# Editing an antibody against the RhoGAP domain of srGAP1

The target is the RhoGAP domain of mouse srGAP1 (UniProt Q91Z69). The site spans several helices and their neighbouring loops, and the binder is an antibody Fv. All structures and binding effects here are computed estimates that await experimental confirmation.

Target sequence: GRRNSHARHQDSGQVIPLIVESCIRFINLYGLQHQGIFRVSGSQVEVNDIKNSFERGENPLSDEQSNHDINSVAGVLKLYFRGLENPLFPKERFTDLISCIRIDNLYERALHIRKLLLTLPRSVLIVMRYLFAFLNHLSQYSDENMMDPYNLAICFGPTLMPVPEIQDQVSCQAHVNEIVKTIIIHHETIF

Starting Fv: VH: QVQLVQSGAEVKKPGASVKVSCKASGYTFTSYWMNWVRQAPGQGLEWMGDIYPGSGNTNYAQKFQGRVTMTRDTSISTAYMELSRLRSDDTAVYYCARDEWDLTGSYGMDVWGQGTTVTVSS VL: DIQMTQSPSFLSASVGDRVTITCRASQGIRDYLAWYQQKPEKAPKRLIYAASTLQSGVPSRFSGSGSGTEFTLTISSLQPEDFATYYCQQYKSYPWTFGQGTKLEIK

In silico complex, binder last:
């Protein structure tokens, strides 16, 4: 029966992009134990083939007998976020997000990050929640895949939260990695 | 010019430790993974581990876990590899090597240091 | 761990010869393979990455091919400066591993 909310509409702009959902589901099924996932580049040919298939409205990752390379599926996911006209973490929020590193208590840091993120469009927050729940889950296999939250932040942070051109790229990169790591670890508090 | 310059040759006794340095120039030291690879006399290449200098995070090959420590000093763009409880079969040339790395990932080791010979003998 | 096996271990050839070195992976590595050249008393130098992409500045007589488990480095017309030891290396997954090397000597 209907309740007093319109939550859980797939058509209301709350839909995870098919390419993101498909890559993440594929990795959850076949890639959690893949050593160095996101650290190693994908095959350029395979990454482009998968990406082009999604652009044609196909889903090459839905076939149970799919023989896709895990590094290439991970590469497609990174390419998607790198290709966004507006980064997942908007440049307008960069300074405020980075300033959260000054909060030593990690729980309080997470709450402050949450406050900043709640000002973003709901569609963006849904994608963030899905992505970071996945990254946290992946990091729980770090004894096998060698990809703890620190490694994942290094590999994904610059793509998700690019340093604006007017900022010092080197000094800010370590801060970006720390904030992204915090979000991976404390995603349940933040989202 | 991207360049990696390593410390000089070392002679050590069994049971000692050695710490090899690798000074980077010509690129942003904190933005590229640094590998350590060794080569025993007349033998092939063996990966020991890597470090991300921007954070200090490390990954060690299982064979060296517990004996190797990789560190860095970002103020002087220098990576370090320390190997403890040395044995005669640790006699080798030790290389640092920068990982060719971008947002898509790694493509192997594009720049190597000149190597540091470590001889372990009684 | 992914084991890399090169053949031959030793190769004797003359200037001008076409030389082929083979590398086999113990499991599929797609095109996640690099080739290195090492001269005596020198550090390795990367020649090829992604199985077939030639490093900038490497002569075009060097070429790489293969995918999956079988890879080949070819020198189309051997030059005096090509006498060296050649290593393949996989970077599909940790730990990174190298072939045992192929020493190319003057006949």
């Amino acid at each position: 029966g209907r309740r007093n909310s319109h939550a859980r509409h797939q058509d209301s702009g709350q839909v995870i992009p098919l390419i993101v959902e498909s890559c993440i589901r594929f990795i959850n099924l076949y890639g959690l134990q893949h050593q160095g996932i996101f650290r190693v580049s994908g095959s350029q040919v395979e990454v482009n083939d998968i990406k082009n298939s999604f652009e044609r409205g196909e889903n090459p990752l839905s076939d149970e007998q799919s023989n896709h390379d895990i590094n290439s599926v991970a590469g497609v996911l990174k390419l998607y976020f790198r290709g966004l006209e507006n980064p997942l973490f908007p440049k307008e929020r960069f300074t405020d997000l980075i300033s959260c590193i000054r909060i030593d208590n990690l729980y309080e840091r997470a709450l402050h990050i949450r406050k900043l993120l709640l000002t973003l469009p709901r569609s963006v927050l849904i994608v963030m929640r899905y992505l970071f729940a996945f990254l946290n889950h992946l990091s729980q296999y770090s004894d096998e895949n060698m990809m703890d939250p620190y490694n994942l932040a290094i590999c994904f942070g610059p793509t998700l939260m690019p340093v604006p051109e007017i900022q010092d790229q080197v000094s800010c990169q370590a801060h970006v990695n720390e904030i992204v790591k915090t979000i991976i670890i404390h995603h349940e508090t933040i989202f | 010019q991207v360049q990696l310059v390593q410390s000089g040759a070392e002679v050590k006794k069994p049971g000692a430790s050695v710490k090899v340095s690798c000074k980077a120039s010509g690129y942003t030291f904190t933005s590229y993974w640094m590998n350590w690879v060794r080569q025993a006399p007349g033998q092939g290449l063996e990966w020991m581990g890597d470090i991300y200098p921007g954070s200090g995070n490390t990954n060690y090959a299982q064979k060296f876990q517990g004996r190797v420590t990789m560190t860095r000093d970002t103020s002087i763009s220098t990576a370090y590899m320390e190997l403890s409880r040395l044995r005669s079969d640790d006699t080798a040339v030790y290389y640092c090597a920068r990982d060719e790395w971008d947002l898509t990932g790694s493509y192997g080791m594009d720049v190597w240091g000149q190597g540091t010979t470590v001889t372990v003998s009684s | 761990d992914i084991q890399m096996t090169q053949s031959p271990s030793f190769l004797s050839a003359s200037v001008g010869d076409r030389v082929t070195i083979t590398c086999r992976a113990s499991q599929g590595i797609r095109d996640y393979l690099a080739w290195y050249q090492q001269k005596p008393e020198k550090a390795p130098k990367r020649l090829i990455y992604a199985a077939s992409t030639l490093q900038s500045g490497v002569p075009s007589r060097f070429s790489g091919s293969g995918s999956g488990t079988e890879f080949t480095l070819t020198i189309s017309s051997l030059q005096p400066e090509d006498f060296a030891t050649y290593y393949c290396q996989q970077y599909k997954s940790y730990p990174w591993t190298f072939g045992q090397g192929t020493k190319l000597e003057i006949k």

Numbering is sequential along each chain and follows no antibody scheme. Initially, target R39 forms salt bridges with heavy D50 and D99, while heavy CDR-H3 runs along the target's R39–S41 loop. Heavy-chain aromatics cover target I154 and C155, and light Y32 lies against target V40, D69 and N71.

## 1. Heavy S31Y, light Y94W and W96Y

With heavy S31Y, light Y94W and light W96Y, predicted engagement of the target stays about the same. Heavy Y31 reaches target Q169 and Q173, where serine had no stable partner. In CDR-L3, light W94 gives up tyrosine's hydrogen bond to target R39, packs against it instead and bonds to target Q35 through its backbone. Light Y96 only grazes target R39 and V40, which tryptophan covered. Gains and losses may cancel, and the starting design remains the current lead.

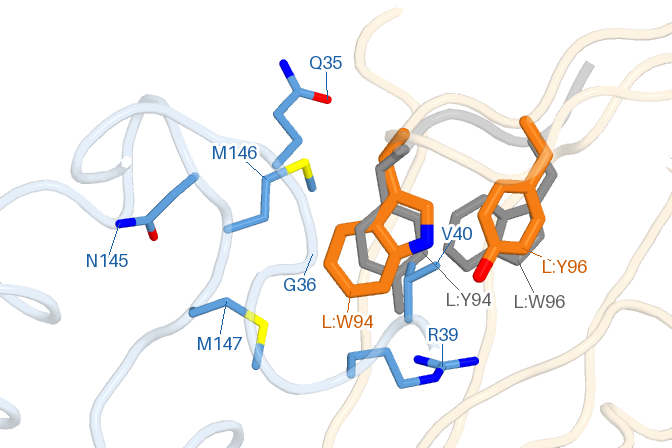
Light Y94W and W96Y near target Q35, R39, V40 and M146, with old side chains gray, new ones orange and target residues blue. Here and below, any dashes link polar atoms that lie close in one sampled model; the text follows the consensus of the predictions, so the two can differ.

## 2. Heavy N59Q and A61D, light K92N

Heavy N59Q, heavy A61D and light K92N yield a binder predicted to be looser. Beforehand, heavy N59 hydrogen-bonds to target N151, light K92 contacts target H34 and N71, and heavy A61 sits unengaged in the framework. The mutant cannot be placed reliably, so its contacts cannot identify a culprit. It is dropped.

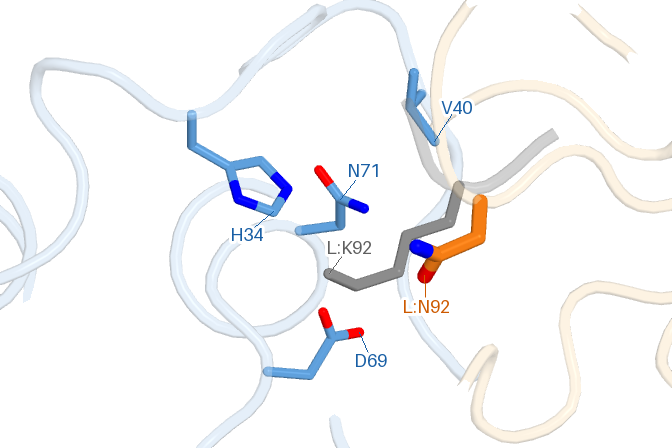
Light K92N beside target H34, V40, D69 and N71.

## 3. Heavy T104Q and G105I, light S93Q

By the model's reckoning, the mutant with heavy T104Q, heavy G105I and light S93Q binds more weakly than the current lead. Heavy T104 and G105 skim target V40, S41 and K78, while light S93 rests on target Q35. No dependable pose emerges after editing. Replacing glycine with branched isoleucine could strain CDR-H3, but that edit is not isolated. The current lead stands.

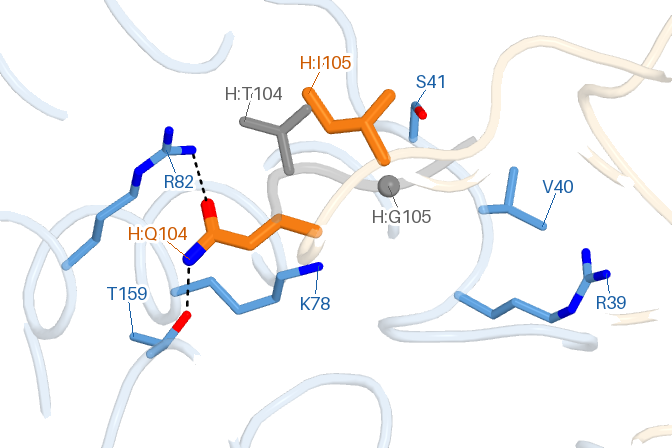
Heavy T104Q and G105I near target R39, S41, K78 and R82.

## 4. Heavy N59Q, A61D and T104I

Heavy N59Q, A61D and T104I together register a predicted affinity gain. Where threonine made only glancing contact, heavy I104 puts a hydrophobic side chain against target L79 and hydrogen-bonds through its backbone to target K78. Heavy Q59 keeps target M146 but loses the bond to target N151, and heavy D61 finds no partner. The firmer hold on the helix is a plausible cause, though unproven. All three edits carry forward.

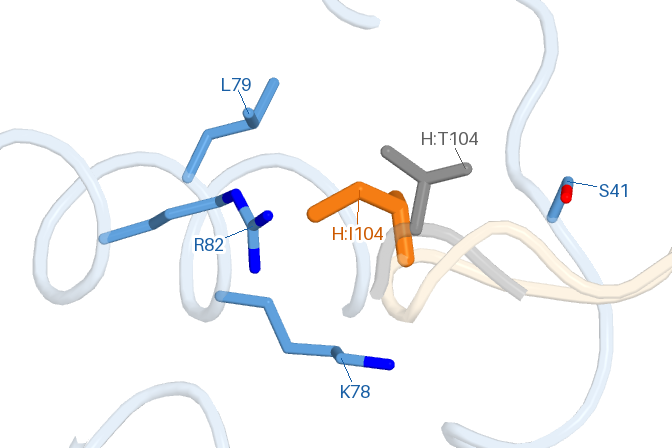
Heavy T104I among target S41, K78, L79 and R82.

## 5. Heavy S55T and I104T, light Y94W and W96Y

With heavy S55T, heavy I104T, light Y94W and light W96Y, computed binding strength grows greatly. Light W94 spreads its larger ring across target Q35, G36, R39 and V40, trading the hydrogen bond to R39 for one from its backbone to Q35. Light Y96 loosens on target R39, as heavy T55 does on target I154. Heavy T104 leaves the helix for target S41 and Q44.

The same light-chain pair brought no net gain in mutant 1, so context seems to matter, and the contacts do not explain so large a change. This mutant becomes the current lead.

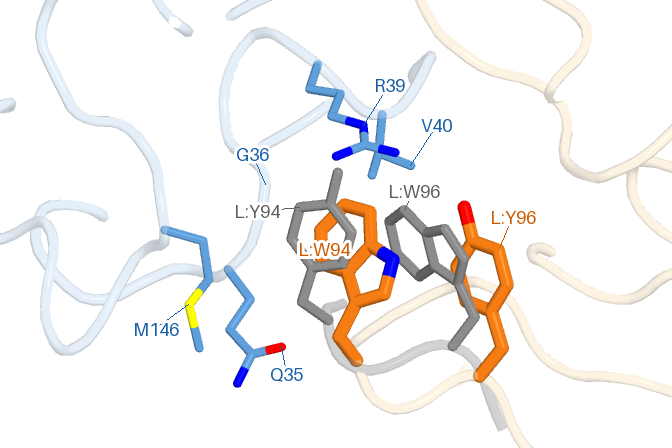
Light Y94W and W96Y against target Q35, G36, R39, V40 and M146.

## 6. Heavy Q62K

The heavy Q62K mutant is predicted to engage the target about as strongly as the current lead. Neither glutamine nor lysine makes lasting contact from this framework position, which fits the outcome despite some shifts elsewhere. The current lead is retained.

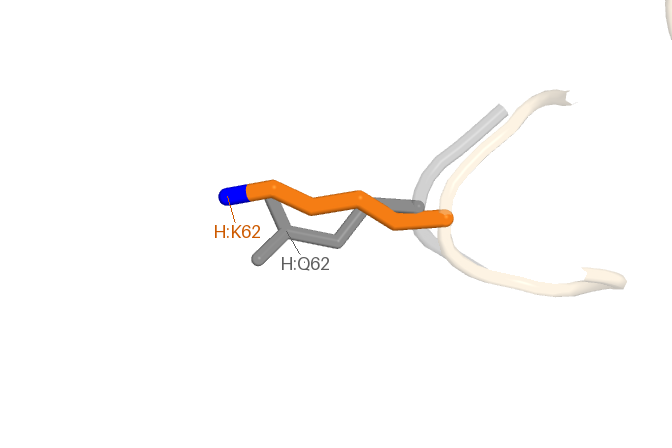
Heavy Q62K, with no target residue close enough to draw.

## 7. Heavy Y52M and S106L

Modelled engagement wanes with heavy Y52M and S106L. Heavy M52 keeps tyrosine's contact with target I154 and adds target Y150, but heavy W33 slips off I154. Heavy L106 retains backbone bonds to the target loop and adds packing against target V40, yet lacks the hydroxyl that bonded to the backbone of target R39. Either loss could outweigh the added packing, and neither edit is kept.

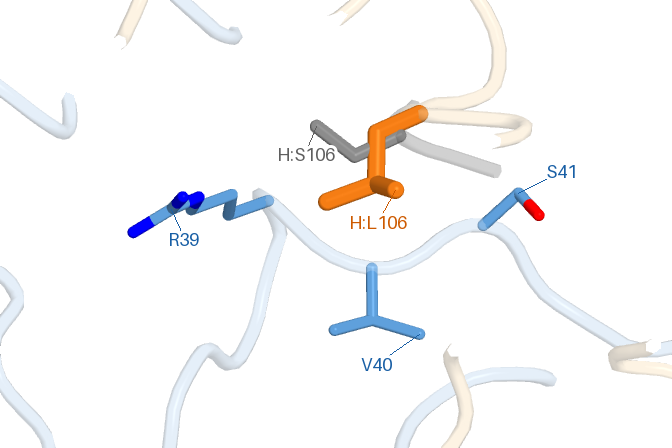
Heavy S106L along target R39, V40 and S41.

## 8. Heavy W33Q and N57I

Applying heavy W33Q and N57I yields a far looser binder in the prediction. Heavy W33 spans target R39, I154 and C155, whereas heavy N57 only brushes target D148, Y150 and N151. The mutant has no trustworthy placement. Losing the broad indole is the likelier cause, since glutamine cannot supply that surface, although the isoleucine may contribute. Both edits are discarded.

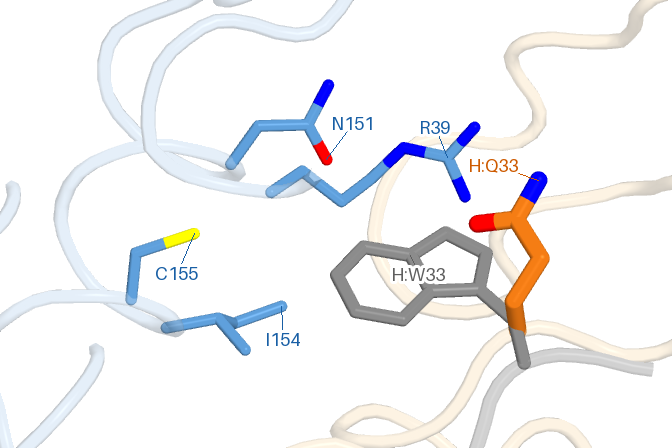
Heavy W33Q near target R39, N151, I154 and C155.

## 9. Heavy T55S and Q62R

The model rates the mutant with heavy T55S and Q62R a stronger binder than the current lead. The restored serine settles against target Y150, where threonine merely grazed target I154. Heavy R62, like glutamine before it, has no stable partner. A smaller residue may suit this CDR-H2 turn, but the two effects are not separated. Both edits are kept.

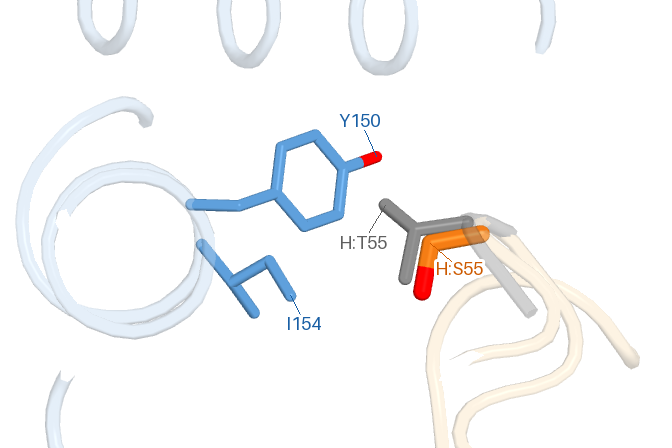
Heavy T55S beside target Y150 and I154.

## 10. Heavy R62K and T104Q

For heavy R62K and T104Q, the prediction flags an affinity gain. Heavy position 62 still sits outside the interface. Heavy Q104 exchanges threonine's contacts with target S41 and Q44 for the helix: its side chain hydrogen-bonds to target R82 and the backbone of target G75, and its own backbone bonds to target K78. Glutamine's reach and polar tip probably explain the gain, suggesting that mutant 3 suffered from its other edits or its background. Both edits enter the current lead.

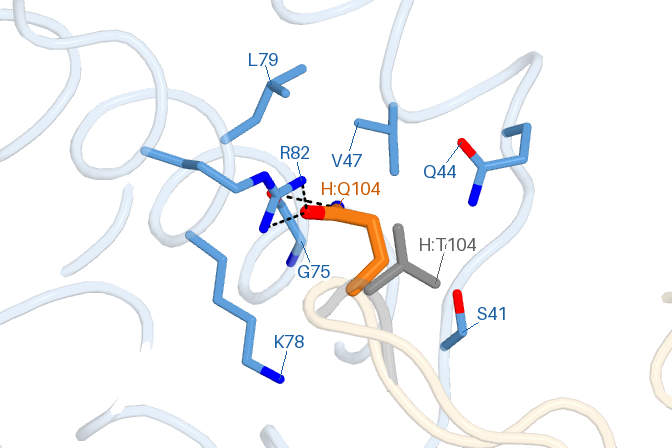
Heavy T104Q among target S41, Q44, G75, K78 and R82.

## 11. Heavy D50Q

With heavy D50Q, predicted binding strength shrinks sharply. The aspartate forms a salt bridge with target R39, and the glutamine mutant has no reliable pose. An amide can hydrogen-bond but cannot balance arginine's charge, so this lone edit suggests that the charge pairing anchors the complex. The aspartate stays.

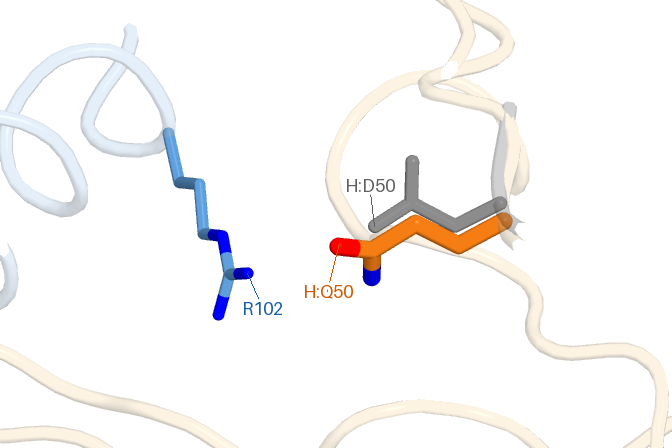
Heavy D50Q near target R102, with the old binder laid onto the new pose.

## 12. Light D31Q

The light D31Q mutant is expected to engage the target slightly more strongly than the current lead. In CDR-L1, aspartate hardly reaches target S43, while the longer, neutral glutamine rests against it. That modest addition fits a modest gain, and the edit is kept.

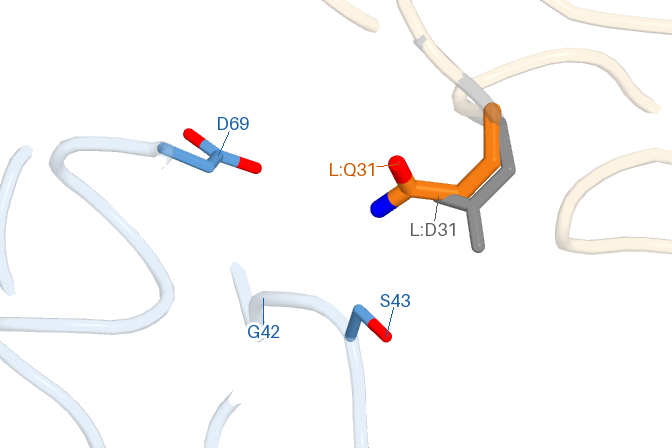
Light D31Q near target G42, S43 and D69.

## 13. Heavy Y52M

Computed engagement wanes with heavy Y52M alone. As in mutant 7, methionine keeps target I154 and adds target Y150, while heavy W33 loses I154. Heavy Q104 and S106 also lose hydrogen bonds to the target backbone. The rigid tyrosine ring may organize the surrounding interface in a way flexible methionine cannot. The edit is dropped.

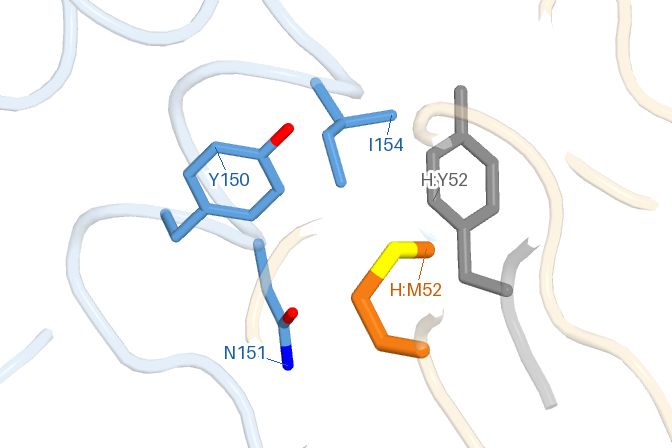
Heavy Y52M against target Y150, N151 and I154.

## 14. Heavy G54N and Q104T, light Q31D

Heavy G54N, heavy Q104T and light Q31D yield a binder predicted to be much looser. Heavy N54 hydrogen-bonds to target Y150, which glycine only brushed. However, heavy T104 abandons target G75, K78 and R82 for S41 and Q44, and light D31 withdraws from target S43. The reversions plausibly account for the loss, although replacing a turn glycine may also cost something. None is kept.

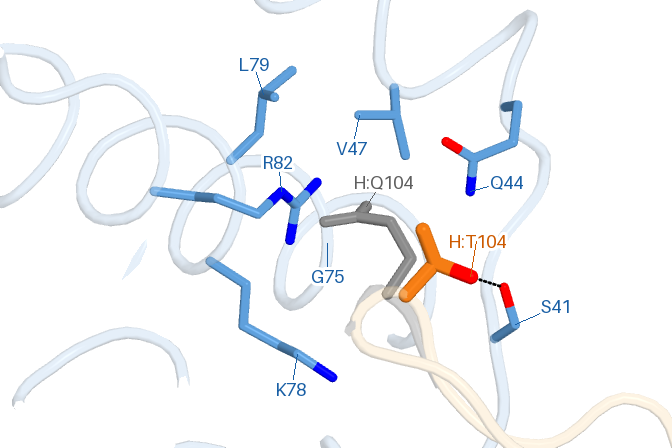
Heavy Q104T among target S41, Q44, G75, K78 and R82.

## The final design and what the target wants

Mutant 12 is the best overall, with a confidently modelled interface and far stronger predicted binding than the start. It carries heavy N59Q, A61D, Q62K and T104Q, plus light D31Q, Y94W and W96Y.

Final Fv: VH: QVQLVQSGAEVKKPGASVKVSCKASGYTFTSYWMNWVRQAPGQGLEWMGDIYPGSGNTQYDKKFQGRVTMTRDTSISTAYMELSRLRSDDTAVYYCARDEWDLQGSYGMDVWGQGTTVTVSS VL: DIQMTQSPSFLSASVGDRVTITCRASQGIRQYLAWYQQKPEKAPKRLIYAASTLQSGVPSRFSGSGSGTEFTLTISSLQPEDFATYYCQQYKSWPYTFGQGTKLEIK

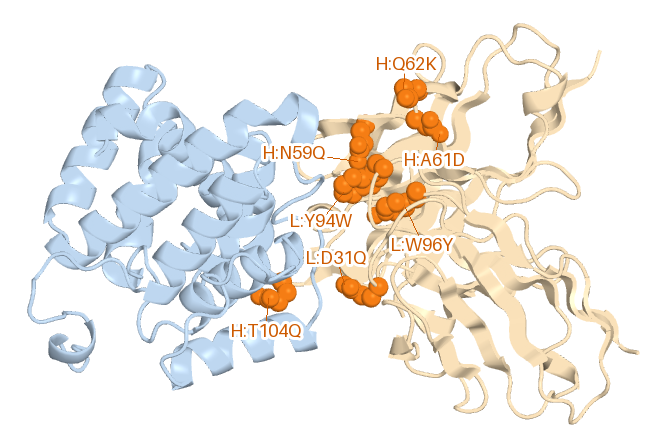
The final complex, with the target pale blue, the binder pale orange and side chains that differ from the start as orange spheres.

The predictions favor an acidic, aromatic pocket for target R39, built from heavy D50, D99, W33 and W101 with light W94. They favor tyrosine at heavy 52 against target I154, and a long polar side chain at heavy 104 reaching target G75 and R82. Glutamine at light 31 helps slightly. Support for serines at heavy 55 and 106, and for tryptophans at heavy 33 and light 94, comes only from combined edits, while heavy D99, heavy W101 and light Y32 are never varied.

The predictions argue against neutralizing heavy D50 or removing the rings at heavy 33 and 52, and more tentatively against adding bulk at heavy 105 and 106, where CDR-H3 runs close to the target loop.